Q: A lone tryptophan sits in a loop at this site, which also takes in helices rich in glutamate and arginine. The target is an Asp23 family protein (cell envelope-related function) from Pseudonocardiales, and the binder is an antibody Fv.

The target sequence is: MGAADRDPADGADPTEFAEVVARAVTEHPAVARLDGGPHGVIATHLPGRRVVGVRALERGEPVEVGVVLRWGHSLPRVADELRERVRAVAGHVPVDVTITGVTAPTEETDGSGHPS

The starting design is: VH: DVQLQESGPSLVKPSQTLSLTCSVTGDSITSDYWSWIRKFPGNRLEYMGYVDYSGSADYNPSLKSRISITRDTSKNQYYLDLNSVTTEDTATYYCANKSLRYWGQGTLVTVSA VL: DIVLTQSPATLSVTPGNSVSLSCRASQSVRFFLHWYQQKSHESPRLLIKYARYRVSGIPSRFSGSGSGTDFTLSINSVETEDFGMYFCQQDNDSPLTFGGGTKLEIK

Predicted complex (target, then binder):
């Protein structure tokens, strides 16, 4: 098997691929965190660790992401934006976005942040 | 279609506070994290820090004692304050979103007596 | 801080020729290395994310490669519009850092 030997850009280490997908998802400002979804099944299992909230085994295959979003965003719009971000690194593949929750409203501050 | 525009003085005296405003249009400032970057003479770029969706800031440790990044969601603006400037703070200052995808035009600030 | 060392500092090229620009990190940044172009009197323009993923709208003559500590931006058949400064940037570790830049100029 020589996929990794043929093209370094296409043969990215599977462990790094899932992490790149995770970064692309968490870079979206509406994403509060990754989440494994119901039963914790949205994950990539790697030697010695898990990437929770991203199931991304290899480029060219379907990708699943689970996220908790921050309040105040259009859920359909964010889901579409997340699919676009994931496809930028994964290629033209089906991308399933599961929104498992929305955070409590972030206190909108005048720049001071005074919770009481 | 996000657009960013820096504004503020082009000349600041040593020991004063450099204060800049970034005006954001095309999206709500609460929809992203917002950064300041500066480019020194000689083309060296320095990431200064950002303010997040909640109004909390994170700063480059090299500037931590002198820098403040804040925002005003009602004006859709965020701000840089850099205290106790010296001539070494002369640079072009940019505002940008956190992923550095969208940048302002930049504004040259000269620190001179 | 992670130091990004770009070489060469200046690269003179005749349009139509191909070039490669180097960025070396002082420690591994995995794939979290990004490339920007800055032309005179313009703000930086993102070209490549995650070492090798070209941003939408960037011409296919730009490509990136590498991982860990050694990264390359390649420009196949340089066009006159490509002259300017090129910077690498990492966001694997805080604070985010930039390389010192490579100036691509007409020979």
């Amino acid at each position: 098997m020589g996929a990794a030997d043929r093209d370094p850009a296409d043969g990215a280490d599977p462990t790094e691929f899932a992490e790149v997908v995770a970064r692309a998802v968490t870079e979206h400002p509406a994403v509060a965190r990754l989440d494994g979804g119901p039963h914790g099944v949205i994950a990539t299992h790697l030697p010695g660790r898990r990437v929770v909230g991203v199931r991304a085994l290899e480029r060219g295959e379907p990708v699943e992401v689970g996220v908790v979003l921050r309040w105040g965003h259009s859920l359909p719009r964010v889901a579409d934006e997340l699919r676009e971000r994931v496809r930028a690194v994964a290629g033209h593949v089906p991308v399933d976005v599961t929104i498992t929750g929305v955070t409590a409203p972030t206190e909108e501050t005048d720049g001071s942040g005074h919770p009481s | 279609d996000v657009q960013l525009q820096e504004s503020g003085p082009s000349l600041v005296k040593p020991s004063q506070t450099l204060s800049l405003t970034c005006s954001v249009t095309g999206d709500s400032i609460t929809s992203d994290y917002w950064s300041w970057i500066r480019k020194f003479p000689g083309n060296r770029l320095e990431y200064m820090g950002y303010v997040d969706y909640s109004g909390s800031a994170d700063y480059n440790p090299s500037l931590k004692s002198r820098i403040s990044i804040t925002r005003d969601t009602s004006k859709n603006q965020y701000y840089l304050d850099l205290n106790s400037v010296t001539t070494e703070d002369t640079a072009t200052y940019y505002c940008a979103n956190k992923s550095l995808r969208y940048w302002g035009q930049g504004t040259l600030v000269t620190v001179s007596a | 801080d992670i130091v990004l060392t770009q070489s060469p500092a200046t690269l003179s090229v005749t349009p139509g020729n191909s070039v490669s620009l180097s960025c070396r990190a002082s420690q591994s940044v995995r794939f979290f290395l990004h490339w920007y172009q800055q032309k005179s009197h313009e703000s930086p323009r993102l070209l490549i994310k995650y070492a090798r993923y070209r941003v939408s709208g960037i011409p296919s003559r730009f490509s990136g490669s590498g991982s860990g500590t050694d990264f390359t931006l390649s420009i196949n058949s340089v066009e006159t519009e490509d002259f300017g400064m090129y910077f690498c940037q990492q966001d694997n570790d805080s604070p985010l850092t930039f390389g010192g830049g490579t100036k691509l100029e007409i020979k």

How should I read the trials?

A: Both the complexes and the binding outcomes drawn from them are computed, not measured. Each trial makes replacements in the best design so far, called the reference. H: and L: mark the binder's heavy and light chains, numbered sequentially, and target residues have no prefix.

Q: What does L:K49R/L:N92S do, in the light framework and CDR-L3?

A: It is expected to reduce affinity. One replacement keeps a positive charge and the other shortens a polar side chain. Neither this variant nor the start can be placed reliably on the target, so contacts offer no explanation.

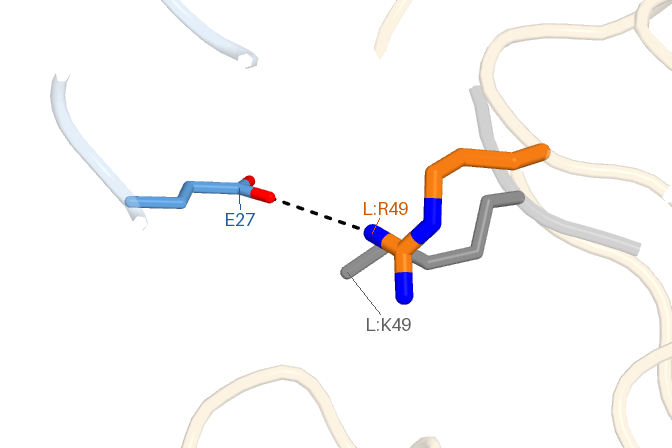
L:K49R is shown with target E27, with the old side chain in gray, the new one in orange and the target in blue. Throughout, dashed lines are the polar contacts of just the one model drawn; the description keeps to bonds found in a majority of the models.

Q: And H:K98R/L:F31R, in CDR-H3 and CDR-L1?

A: This pair is also expected to reduce affinity. Arginines take over from a lysine and an aromatic ring, adding positive charge, but the binding mode remains uncertain and neither can be singled out.

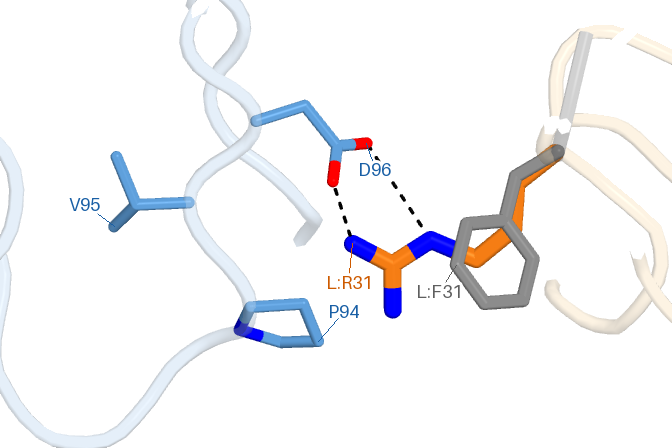
L:F31R appears with target P94, V95 and D96, the old binder overlaid on the new pose.

Q: What about H:S99I alone, in CDR-H3?

A: Relative to the start, it is expected to reduce affinity. A small hydroxyl side chain becomes a branched hydrophobic one, with no dependable model of what it meets.

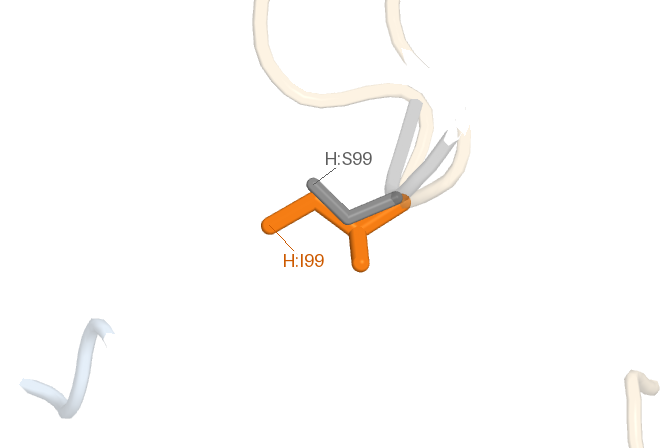
H:S99I is shown with the old binder overlaid on the new pose and no target residue near enough to draw.

Q: How does H:S31R/L:Y50H fare, in CDR-H1 and CDR-L2?

A: It is expected to reduce affinity. The heavy loop gains a long cation and the light loop gets a smaller ring, but the complex is too uncertain to say which matters.

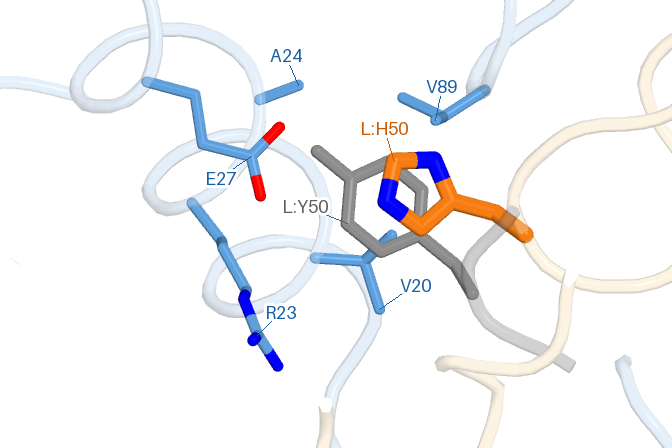
L:Y50H is drawn with target V20, R23, A24, E27 and V89.

Q: And L:F32E, in CDR-L1?

A: Trading this ring for a carboxylate is expected to reduce affinity. Again no trustworthy placement emerges, and the start remains the reference.

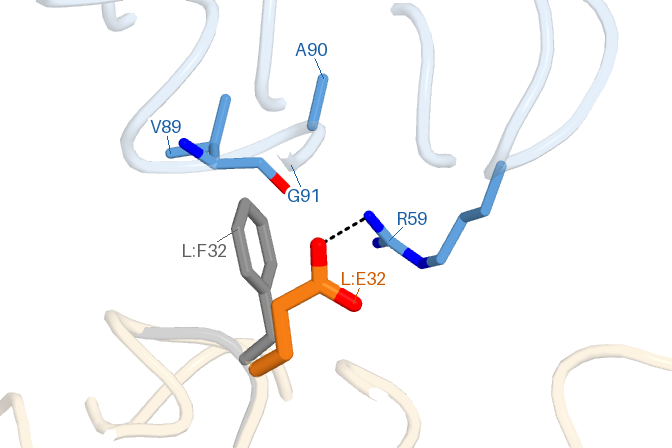
L:F32E appears with target R59, V89, A90 and G91, the old binder overlaid on the new pose.

Q: What happens with H:Y33D, in CDR-H1?

A: It is expected to enhance affinity greatly, and this design becomes the reference. The binder now has a credible placement, in which H:D33 just grazes P29. So faint a contact hardly explains the gain. Removing a bulky ring may let the loop approach, or the acid may suit the neighborhood of R70, but both ideas are inferences.

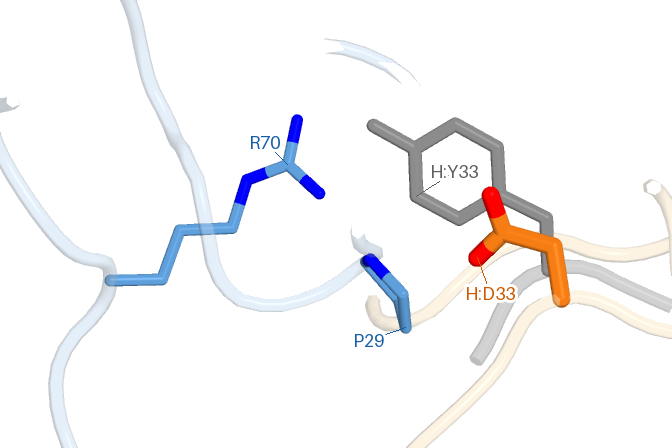
H:Y33D is shown with target P29 and R70.

Q: What does H:S99I/L:F31V do on that background?

A: The pair is expected to enhance affinity, and both replacements are carried forward. H:S99 has no stable partner, whereas H:I99 rests against E27 in a shifted pose, plausibly using the glutamate's hydrocarbon stem. L:V31 lies against E16, as the phenylalanine does. Since H:S99I alone is unfavorable in the starting design, either its value depends on context or the valine supplies the gain.

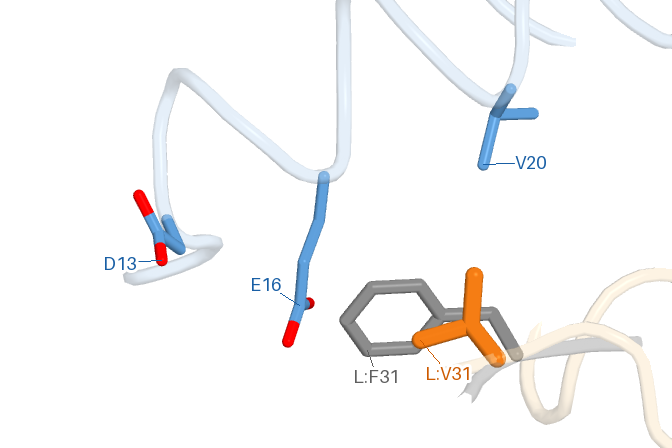
L:F31V is drawn with target D13, E16 and V20.

Q: And H:Y53R, in CDR-H2?

A: That is expected to reduce affinity. The tyrosine lies against R70, and the arginine keeps this contact but brings two positive charges together, so repulsion is a likely cost. The binder moves and L:Y53 picks up R59, evidently without making up the loss.

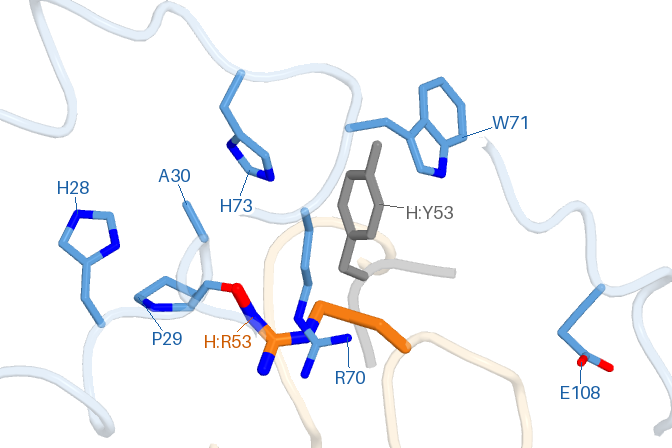
H:Y53R appears among target residues including P29, R70, W71 and H73.

Q: What about H:D33S/L:Y53G, in CDR-H1 and CDR-L2?

A: Together they are expected to reduce affinity. Serine gives up the aspartate's glancing contacts with P29 and R70, and glycine loses the tyrosine's packing against A9, V20 and V89. In the altered pose, L:R30 meets E16 and L:F32 meets V20, while L:R52 comes near the similarly charged R59. Uncovering the hydrophobic patch is a plausible cause, though the replacements are not separated.

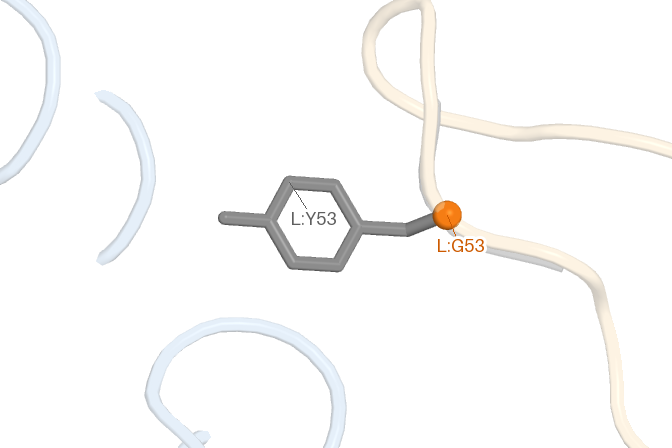
L:Y53G is shown with the old binder overlaid on the new pose and no target residue within drawing range.

Q: How does H:D32S/L:R52N do, in the same two loops?

A: It is expected to reduce affinity. H:D32 sits against P29, which serine only brushes as the pose changes. L:R52 skims P8, D10 and E16, while asparagine skims P8, A9 and D10. Looser packing on the proline could matter, as could losing a positive charge near the target's acids.

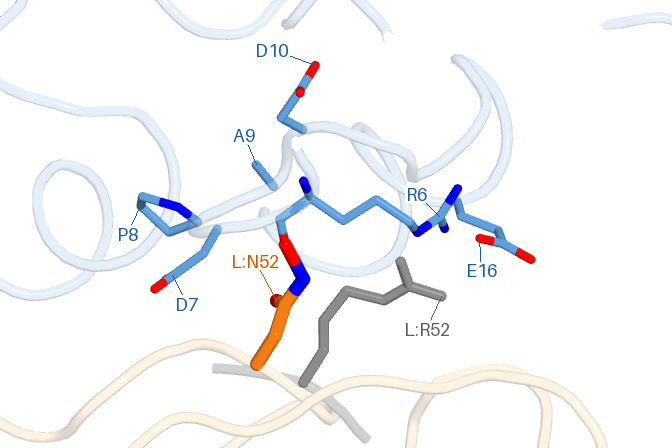
L:R52N is drawn with target R6, D7, P8, A9, D10 and E16.

Q: And H:D32N/L:D91N, turning acids into amides in CDR-H1 and CDR-L3?

A: Affinity is expected to stay about the same, and the reference is kept. The binder shifts, and H:N32 has only a light touch on P29. L:N91 retains a backbone hydrogen bond to R23 but exchanges the salt bridge to it for a hydrogen bond. It also removes a negative charge beside E27, a relief that may offset the losses.

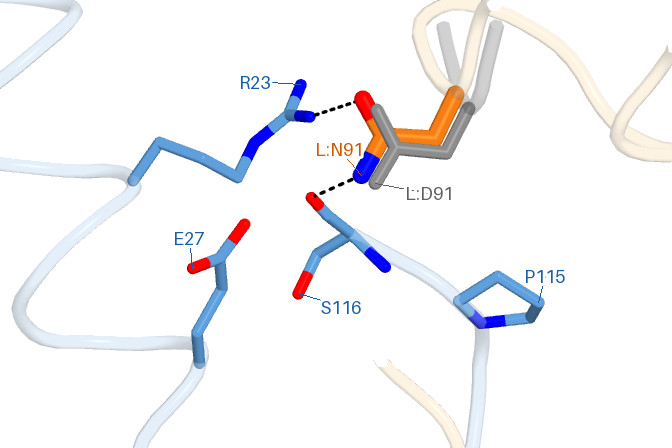
L:D91N appears with target R23, E27, P115 and S116.

Q: What does H:K98M do, in CDR-H3?

A: It is expected to reduce affinity sharply. The lysine has no lasting contact with the target, yet with methionine the binder can no longer be placed reliably. Direct contacts do not explain this; the amine may help organize the loop.

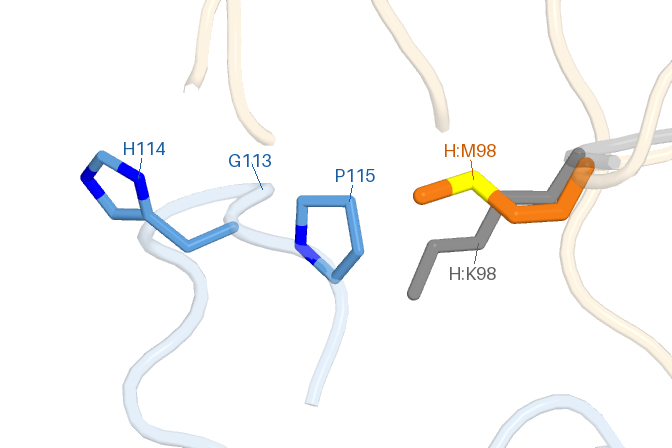
H:K98M is shown with target G113, H114 and P115, the variant overlaid on the reference pose.

Q: And L:D91S/L:D93E, both in CDR-L3?

A: This pair is expected to reduce affinity by a large margin. In a shifted pose, L:S91 hydrogen bonds to R23 and keeps the backbone bond, but the salt bridge is gone. Neither acid at L:93 engages the target steadily. Asparagine at L:91 loses the same bridge with no net penalty in its trial, so that loss is an incomplete explanation. Serine's smaller size or the longer acid may contribute.

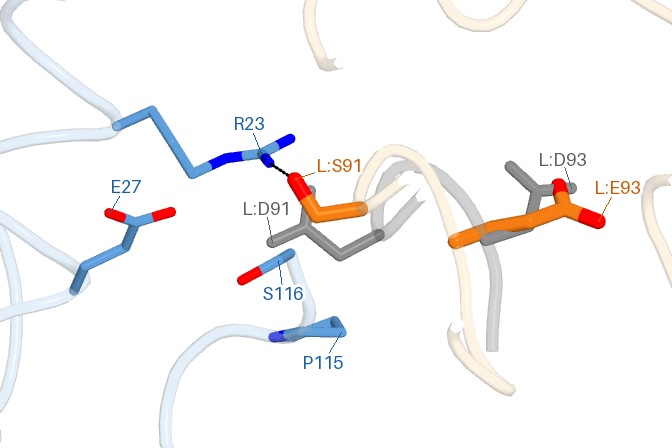
L:D91S/L:D93E is drawn with target R23, E27, P115 and S116.

Q: What about H:Y53A, back in CDR-H2?

A: Alanine is expected to reduce affinity. The contact with R70 disappears and the binder moves. Taken with the arginine result, this suggests that the position needs a side chain large enough to reach R70 without repelling it.

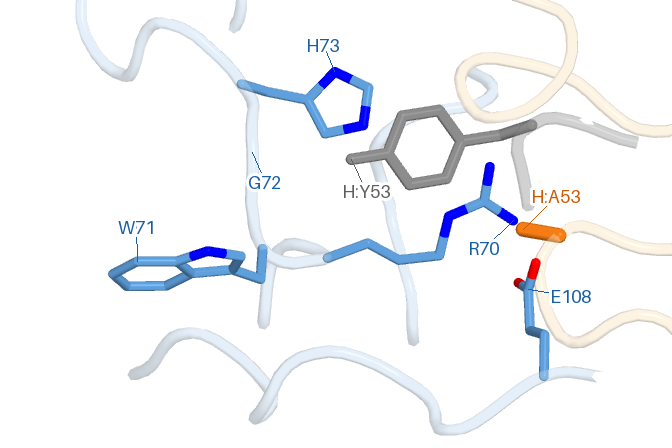
H:Y53A appears with target R70, W71, G72, H73 and E108.

Q: How does L:V55E/L:L96T fare, in CDR-L2 and CDR-L3?

A: It is expected to enhance affinity, and both replacements join the reference. Each makes a hydrophobic position more polar, and neither position has a persistent target contact before or after. The pose adjusts, however, and E27 changes its salt bridge partner from L:K49 to H:R101. The benefit is probably indirect and cannot be assigned to either replacement alone.

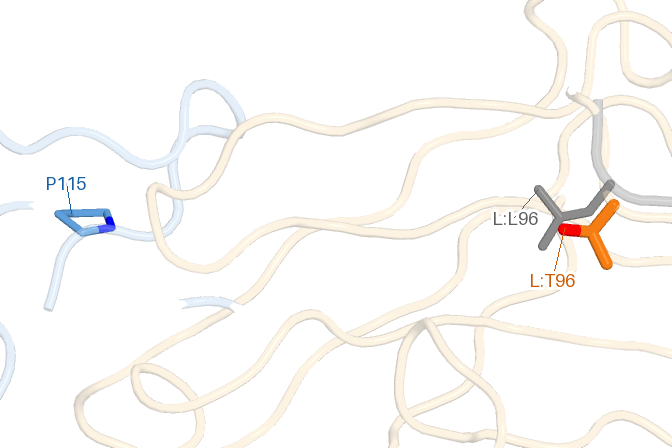
L:L96T is shown with target P115.

Q: And H:D33G/H:G55L, in CDR-H1 and CDR-H2?

A: The combination is expected to reduce affinity. H:G33 loses the aspartate's slight touch on P29, and H:L55 finds no more of a partner than the glycine it replaces. Elsewhere, H:Y53 gains a hydrogen bond to R70 while L:R52 comes off A9. Adding one glycine and removing another may also change the shapes these loops prefer.

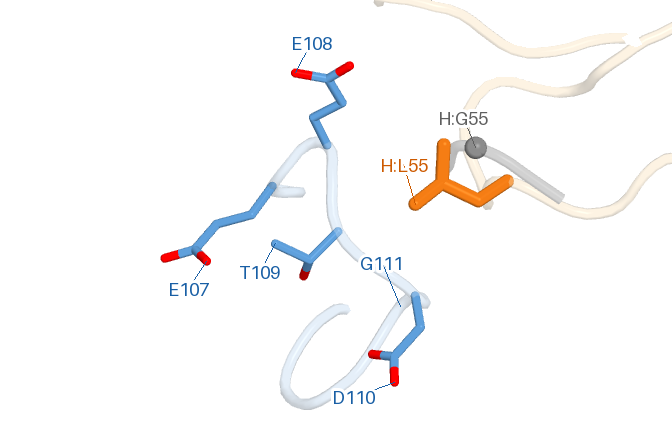
H:G55L appears with target E107 through G111, the old binder overlaid on the new pose.

Q: What does H:D32L do, in CDR-H1?

A: It is expected to reduce affinity greatly. Leucine still lies against P29, but the binder shifts, separating L:V31 from E16 and L:Y53 from A9. The bulkier, nonpolar side chain seems to preserve its local contact at the expense of light-chain packing.

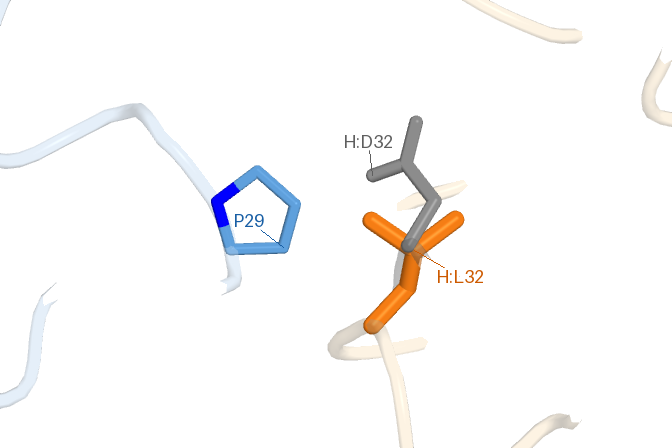
H:D32L is drawn with target P29.

Q: Which design comes out best overall?

A: It is the one carrying H:Y33D/H:S99I/L:F31V/L:V55E/L:L96T. Together these are expected to enhance affinity greatly over the start, and the interface is modeled with confidence.

Its sequence is: VH: DVQLQESGPSLVKPSQTLSLTCSVTGDSITSDDWSWIRKFPGNRLEYMGYVDYSGSADYNPSLKSRISITRDTSKNQYYLDLNSVTTEDTATYYCANKILRYWGQGTLVTVSA VL: DIVLTQSPATLSVTPGNSVSLSCRASQSVRVFLHWYQQKSHESPRLLIKYARYRESGIPSRFSGSGSGTDFTLSINSVETEDFGMYFCQQDNDSPTTFGGGTKLEIK

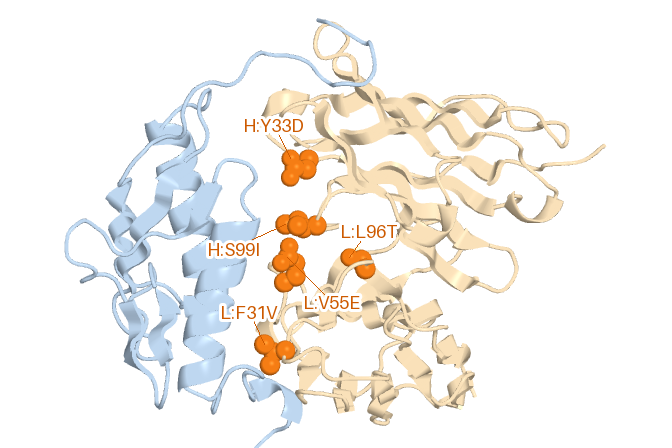
The whole final complex shows the target in pale blue and the binder in pale orange, with side chains that differ from the start as orange spheres.

Q: So what does this target want from a binder?

A: The predictions favor complementary charges and close packing along the helix from E16 to E27. Salt bridges join L:R52 to E16, L:R30 to E19, L:D91 to R23 and H:R101 to E27, while H:D27 pairs with R77 elsewhere. The helix mixes its charges, leaving L:R30 near R23 and L:D91 near E27, which may be why a neutral amide at L:91 appears tolerable.

For packing, they favor aromatic rings in the light chain. L:Y50 covers V20, R23, A24, E27 and V89 and hydrogen bonds to E27, L:Y53 covers A9, V20 and V89, and L:F32 lies against R23. The branched H:I99 and L:V31 rest on E27 and E16, and L:R54 and L:S63 meet P8. In the heavy chain, the preference is for aspartates at H:32 and H:33 near P29, and tyrosine at H:53 against R70.

Away from direct contact, the predictions favor keeping H:K98 and the polar pair L:E55 and L:T96. They disfavor tyrosine at H:33, leucine at H:32, arginine or alanine at H:53, and methionine at H:98. Designs that replace the light-chain rings at L:32, L:50 or L:53 also fare worse, and L:D91S/L:D93E much worse, although most of that evidence comes from paired replacements.